# A helical minibinder against a Chlamydiia RNA-binding protein

The target was an RNA-binding protein from Chlamydiia, or possibly one domain of it.

Target sequence: MDLCIGSLPKELNHAELKKLVETHAQVLNAKIICQEGVSRGFGFITVSDDDAQLVIHRLHGQMLGENKLCVKKAHSKRNLPRQVYISKKWREKALEKV

The site comprised a sheet face bearing aromatic and basic side chains, its neighbouring loops and a C-terminal helix. The starting binder, 80 residues long, met it mainly through its second helix.

Starting sequence: SKRRRRINRMKRKIGEQFDEIFDLLYDKYGEKLSEKELDELEDYLYDLLQEMFFLVEMGQEEKAERKVEEIMAEVKKKVQ

Here is the predicted structure of the unmutated complex.
Amino acid sequence: MDLCIGSLPKELNHAELKKLVETHAQVLNAKIICQEGVSRGFGFITVSDDDAQLVIHRLHGQMLGENKLCVKKAHSKRNLPRQVYISKKWREKALEKV
Amino acid sequence: SKRRRRINRMKRKIGEQFDEIFDLLYDKYGEKLSEKELDELEDYLYDLLQEMFFLVEMGQEEKAERKVEEIMAEVKKKVQ
């Protein structure tokens, strides 16, 4: 299960995020979203479905320096309107070929 | 509920803004990028969209709107 985590300190890197969560559960993946090499203070954490509520309970509202962390379940990428974007744009490009 | 309807309306508006962002980037770079690079760009835009949805769901709608405007302004600058 993917979790969203926000209000991360800008200096926090992927390894530090993984270590923070690993005190509570096994981390299958961790990603911090960056723009031009600079953290946006937002990321994703992948844990087992069984561990997800424990991780949220332990981390949501926790202070990390001046940052109050926000953690919740992520939307599945399959449940976002990604299919509409991809299908429509690829279909339009296929119709334009010479 | 009114709160759920407001959240859904905001998400739809933000989704439409991201449609424009994708179109601008695709029109400028779509033929220059490999399929892999286009997939990576789309994945990145989906991650940003999830950040905006996260902010809206947490009640930070004004922050989400400012961040979408910043992304749009930067994209418009990159594509002319």

All structures and binding outcomes were computed, and none was checked by experiment. Each mutant was made from the working design, the best so far, and compared with it.

## D23P+Q50G

Binder D23 formed a salt bridge with target K89, while Q50 lay against target F44 and L80 and hydrogen-bonded to the H75 backbone. Our calculations indicated that the pair disfavored complex formation. P23 had no stable partner, and G50 only grazed target F42 and F44. Lost contacts and two helix-destabilizing residues were both plausible causes.

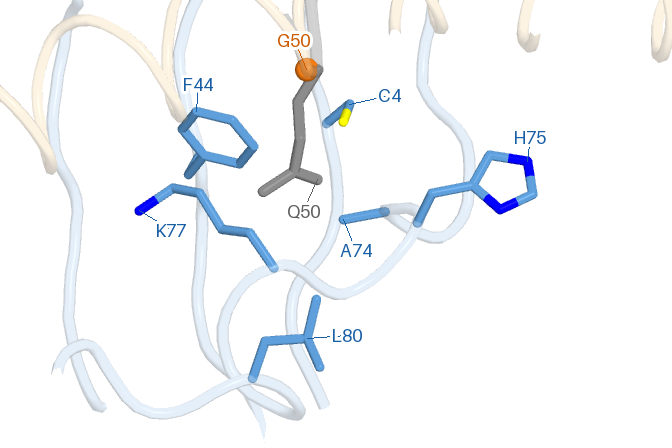
Q50G near target F44, H75 and L80, with the old side chain gray, the new one orange and target residues blue. In every panel, a dashed line is a polar contact in that particular model; the discussion ignores those that don't recur across predictions.

## L48F+E51D+E57D

Binder L48 touched target R40, E51 paired with R40 and touched F42, and E57 paired with K72. Here the substitutions sharply lowered predicted binding. No reliable complex emerged; the shorter acids may have fallen short of their partners.

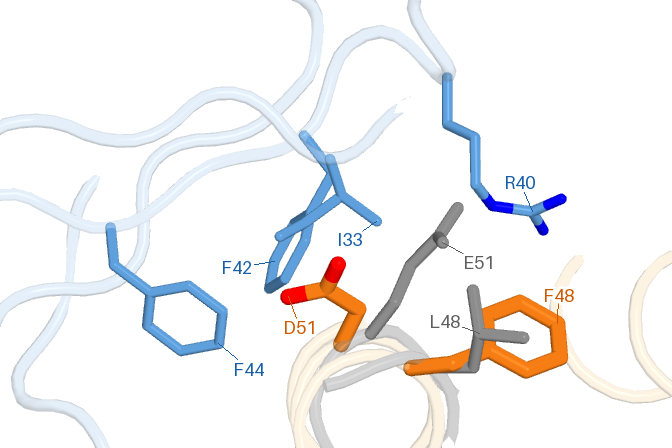
E51D and L48F, overlaid on the earlier pose, near target R40 and F42.

## Y46P+E51F+F54I+E74S

Binder Y46 contacted target L80 and R82, E51 met R40 and F42, and E74 hydrogen-bonded to Q35. Binder F54 covered target C4, G6, F42, C70 and K72. Once the binder was modified, its predicted affinity fell steeply. Its placement was uncertain, perhaps because proline disrupted the main binding helix.

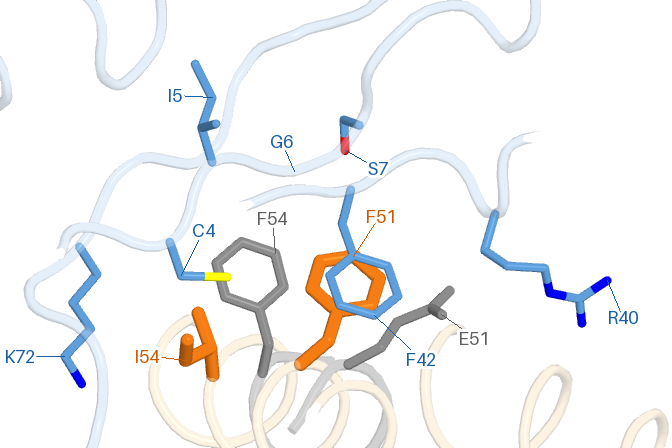
F54I and E51F near target C4, R40 and F42.

## Y44F+F54M

Binder Y44 hydrogen-bonded to the target C34 backbone, and F54 covered the patch around target C4 and C70. With these substitutions, the modelled engagement was worse. F44 rested on target I33 and Q35 but lacked the bonding hydroxyl. M54 kept most neighbours, though a flexible chain probably covered them less well than a ring.

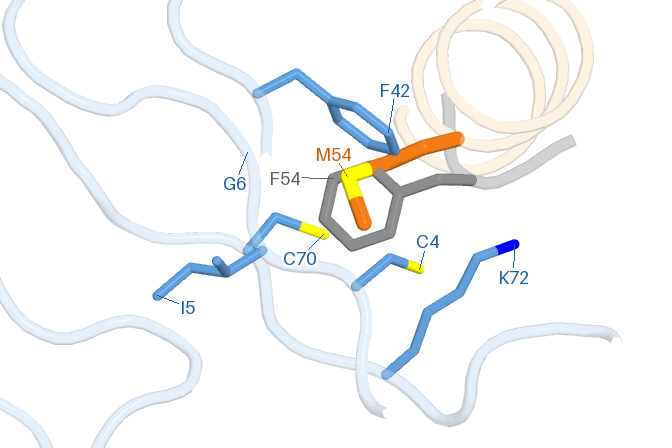
F54M near target C4, F42, C70 and K72.

## K11Q+E74Y

Binder K11 had no stable partner; E74 hydrogen-bonded to target Q35 but sat near acidic E36. Our calculations indicated that this pair favored complex formation, and it became the working design. In a shifted pose, Y74 lay against target Q35 and Q11 grazed H75. Relief of charge repulsion may have helped.

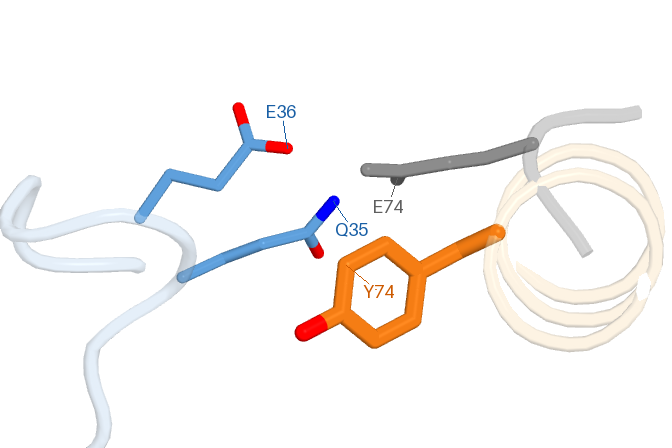
E74Y beside target Q35 and E36.

## F18N+E42D+D47E+F54M

Binder F18 had no lasting target contact, E42 paired with target R91, and D47 paired with K31 while touching I33 and F44. F54 still covered its patch. Here predicted binding dropped greatly. Without a dependable pose, the cause could not be traced.

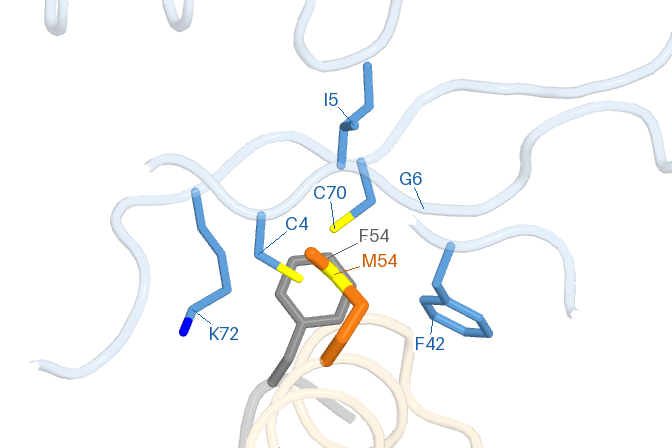
F54M among target C4, G6, F42 and C70.

## Y26F+Q50I+E51Y

Binder Y26 touched target R91, Q50 met F44 and the H75 backbone, and E51 met R40 and F42. Through these substitutions the predicted affinity rose, and all were carried forward. The pose shifted: F26 reached target W90, I50 contacted F44, H75 and S76, and Y51 lay on F42. Binder N8 also gained a hydrogen bond to target Q83. Nonpolar packing on exposed aromatics apparently outweighed the lost polar bonds.

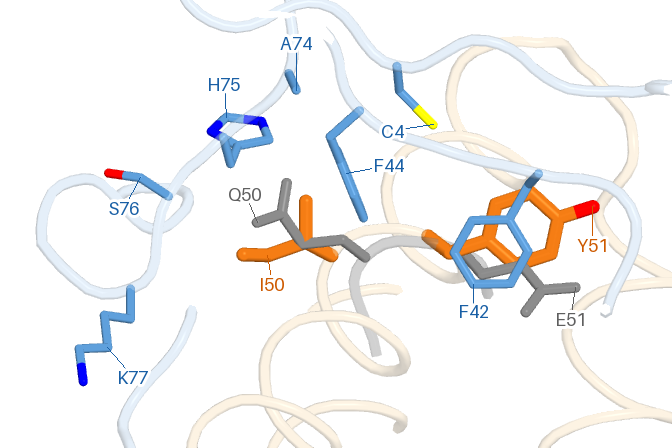
Q50I and E51Y near target F42, F44 and H75.

## L33F+Y46F+L48I+L49R

Binder L33 had no regular partner, Y46 touched target K77, L48 touched F42, and L49 grazed I86. With these in place, the target was predicted to be engaged far less well. F33 stayed free and I48 kept target F42, while F46 and R49 only brushed R82 and K77, respectively. The pose moved and binder N8 lost target Q83. Arginine probably suited this basic neighbourhood poorly.

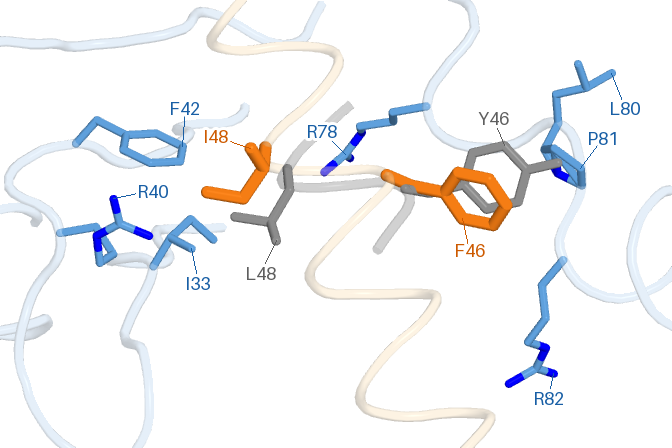
Y46F and L48I near target F42 and R82.

## F54M+M58E

Binder F54 covered target C4, G6, C70, V71 and K72, and M58 touched C70 and K72. Our calculations indicated that the pair strongly disfavored complex formation. E58 gained a salt bridge to target K72, but M54 lost G6 and V71, and the shifted binder lost its N8 contact with target Q83. Losing the ring seemed the likelier cause.

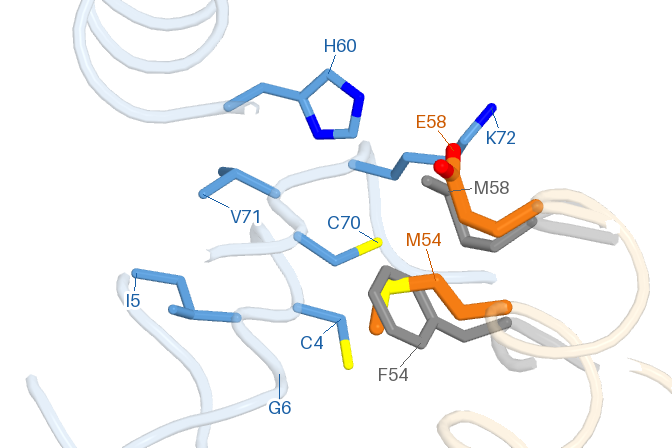
F54M and M58E near target C4, C70 and K72.

## D19E+F54P

Binder D19 contacted target I86 and hydrogen-bonded to S87 and W90, while F54 lay on the sheet. Here predicted binding was much lower. No trustworthy pose was found; proline both removed the ring and probably distorted the helix.

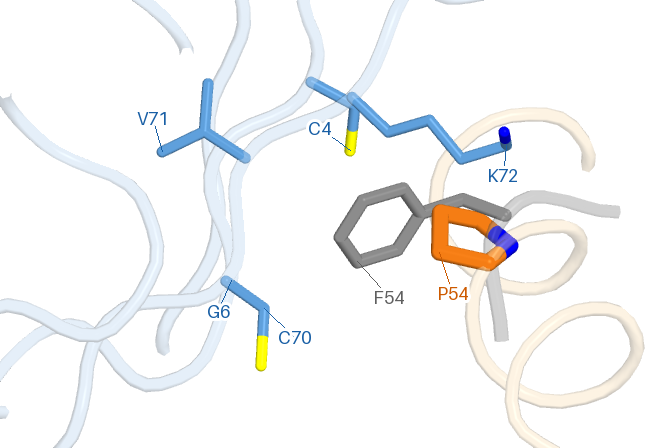
F54P, overlaid on the earlier pose, near target C4, C70 and K72.

## D19N+E31D+F53L+M58E

Binder D19 met target I86, S87 and W90, and E31 grazed K97. Binder F53 contacted target H75, P81 and V84, and M58 touched C70 and K72. With these changes to the binder, predicted affinity increased, giving a new working design.

N19 hydrogen-bonded to the target Y85 and S87 backbone, plausibly because an amide can both donate and accept. D31 rested on target K97, L53 kept P81 and V84, and E58 paired with K72. M58E had now appeared on both sides, which pointed further to F54M as the earlier problem, although no substitution was isolated.

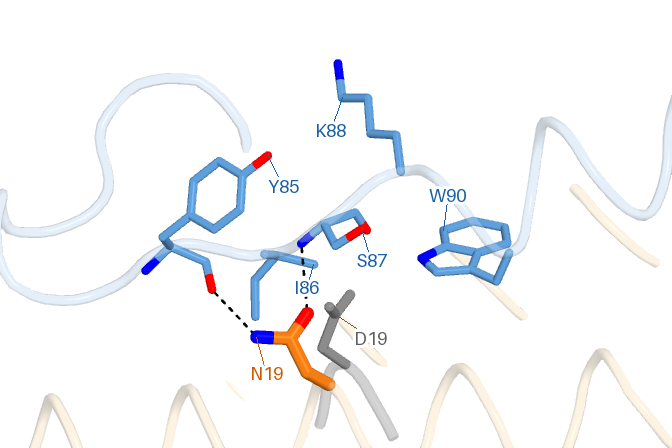
D19N beside target Y85, I86 and S87.

## L41I+D47E+K67E

Binder L41 and K67 lacked stable partners, and D47 met target K31, I33 and F44. With the substitutions in place, the target was predicted to be engaged about equally well, so they were not kept. I41 stayed free and E47 retained the same partners. E67 paired with target R40, but binder Y44 lost hydrogen bonds to target Q35 and R40, perhaps offsetting the gain.

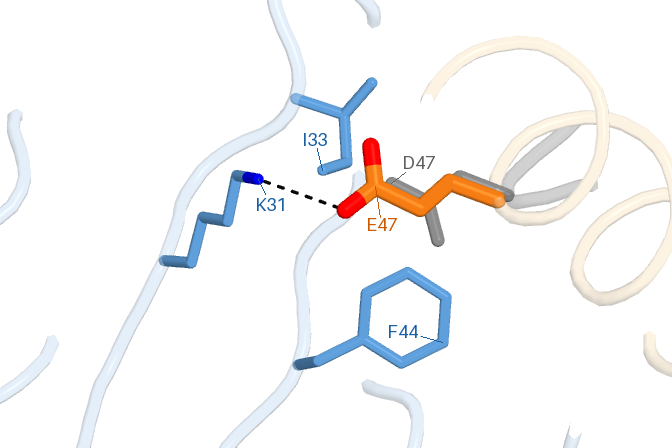
D47E near target K31, I33 and F44.

## F22I+D39E+D47N+L49Y

Binder F22 touched target I86 and W90, and L49 touched L80 and I86; D39 and D47 paired with target R91 and K31, respectively. Our calculations indicated that this set heavily disfavored complex formation. The pose was unresolved. Losing the charge at 47 or crowding at 49 could have contributed.

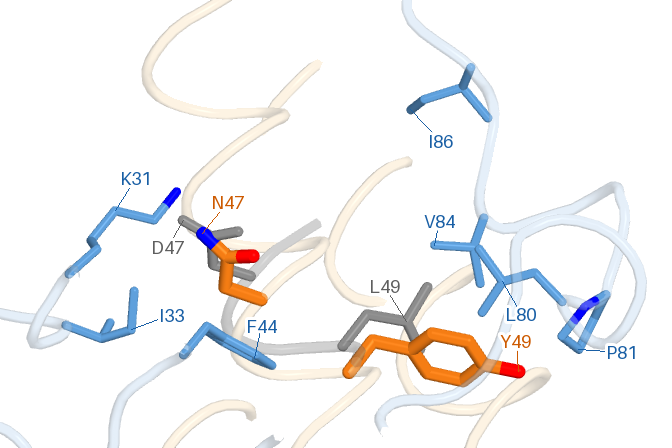
D47N and L49Y near target K31, L80 and I86.

## G15A+D47E

Binder G15 skimmed target V84, Y85 and I86, and D47 paired with K31. Here predicted binding fell sharply. E47 again kept its partners, but A15 met target P81, and binder N8 and Q11 lost target Q83. Since D47E had appeared in a neutral mutant, the added methyl at 15 was the likelier cause, perhaps by displacing the target loop.

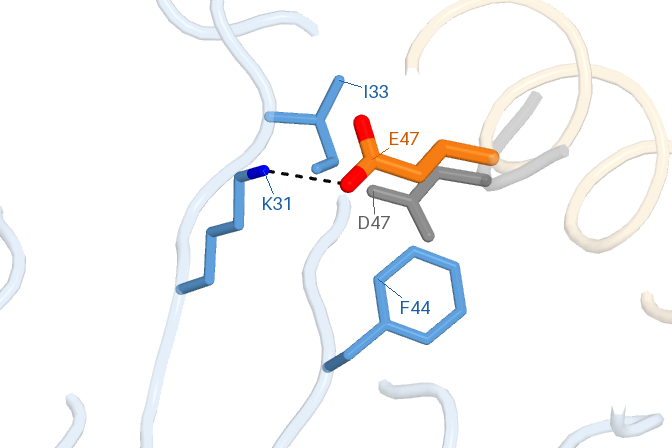
D47E with target K31, I33 and F44.

## N8D+N19G+F26S+E58W

Binder N8 hydrogen-bonded to target Q83 and N19 to the Y85 and S87 backbone; F26 touched target W90, and E58 paired with K72. After these substitutions, predicted affinity fell a long way. D8 kept target Q83 and S26 bonded to the W90 backbone, but G19 only brushed I86, and W58 traded the salt bridge for contact with C70. The lost polar anchors probably mattered.

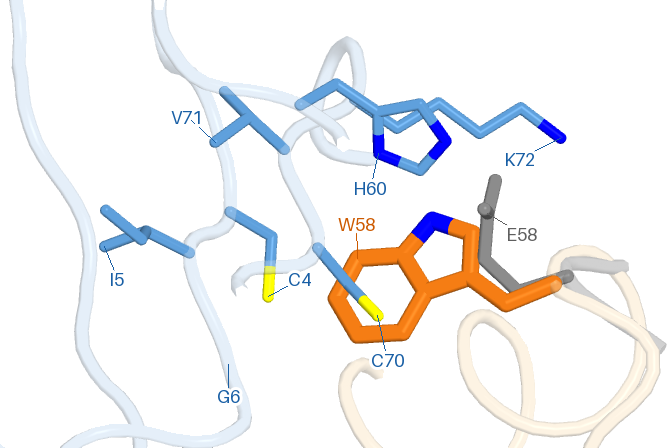
E58W near target C70 and K72.

## K32D+E42F

Binder K32 had no steady partner, while E42 paired with target K77 and R91 and touched W90. With this pair, the modelled engagement was poorer. D32 remained free, and F42 kept only target W90. A ring probably could not replace an acid between basic residues.

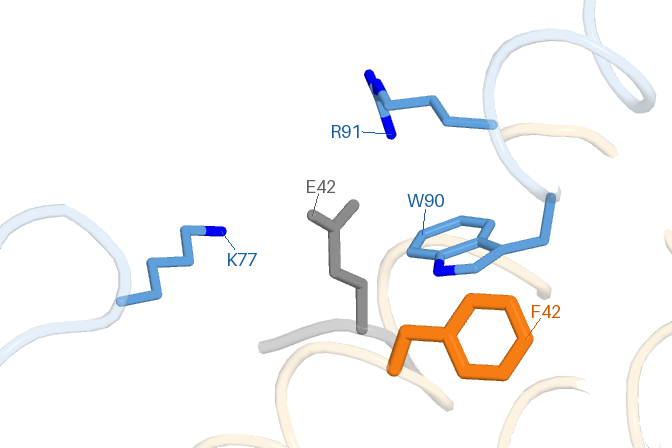
E42F among target K77, W90 and R91.

## The final design

The best design combined K11Q+E74Y, Y26F+Q50I+E51Y and D19N+E31D+F53L+M58E. It was predicted to bind far better than the start, with a confidently modelled interface.

Final sequence: SKRRRRINRMQRKIGEQFNEIFDLLFDKYGDKLSEKELDELEDYLYDLLIYMLFLVEEGQEEKAERKVEEIMAYVKKKVQ

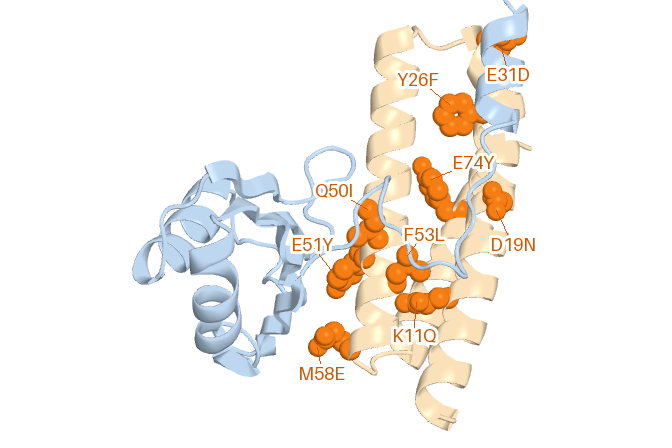
The final complex, with the target pale blue, the binder pale orange and side chains differing from the start as orange spheres.

## What the predictions favor

Substitutions were always made in groups, so preferences at single positions remained inferences. The predictions favored a largely nonpolar centre on the binder's second helix: I50 on target F44, Y51 on F42, and an aromatic F54 over C4, C70 and K72. Leucines at binder 49 and 53 suited the target's L80–I86 loop.

Around this centre they favored acids, with binder 39 and 42 facing target R91, 42 and 43 facing K77, 47 facing K31, and 57 and 58 facing K72. On the first helix they favored amides at 8, 11 and 19 for target Q83 and the nearby backbone, glycine at 15, and phenylalanines at 22 and 26 against target W90.

The changes to avoid were helical prolines, glycine at 19 or 50, replacement of F54, arginine or tyrosine at 49, and loss of the charge at 42 or 47.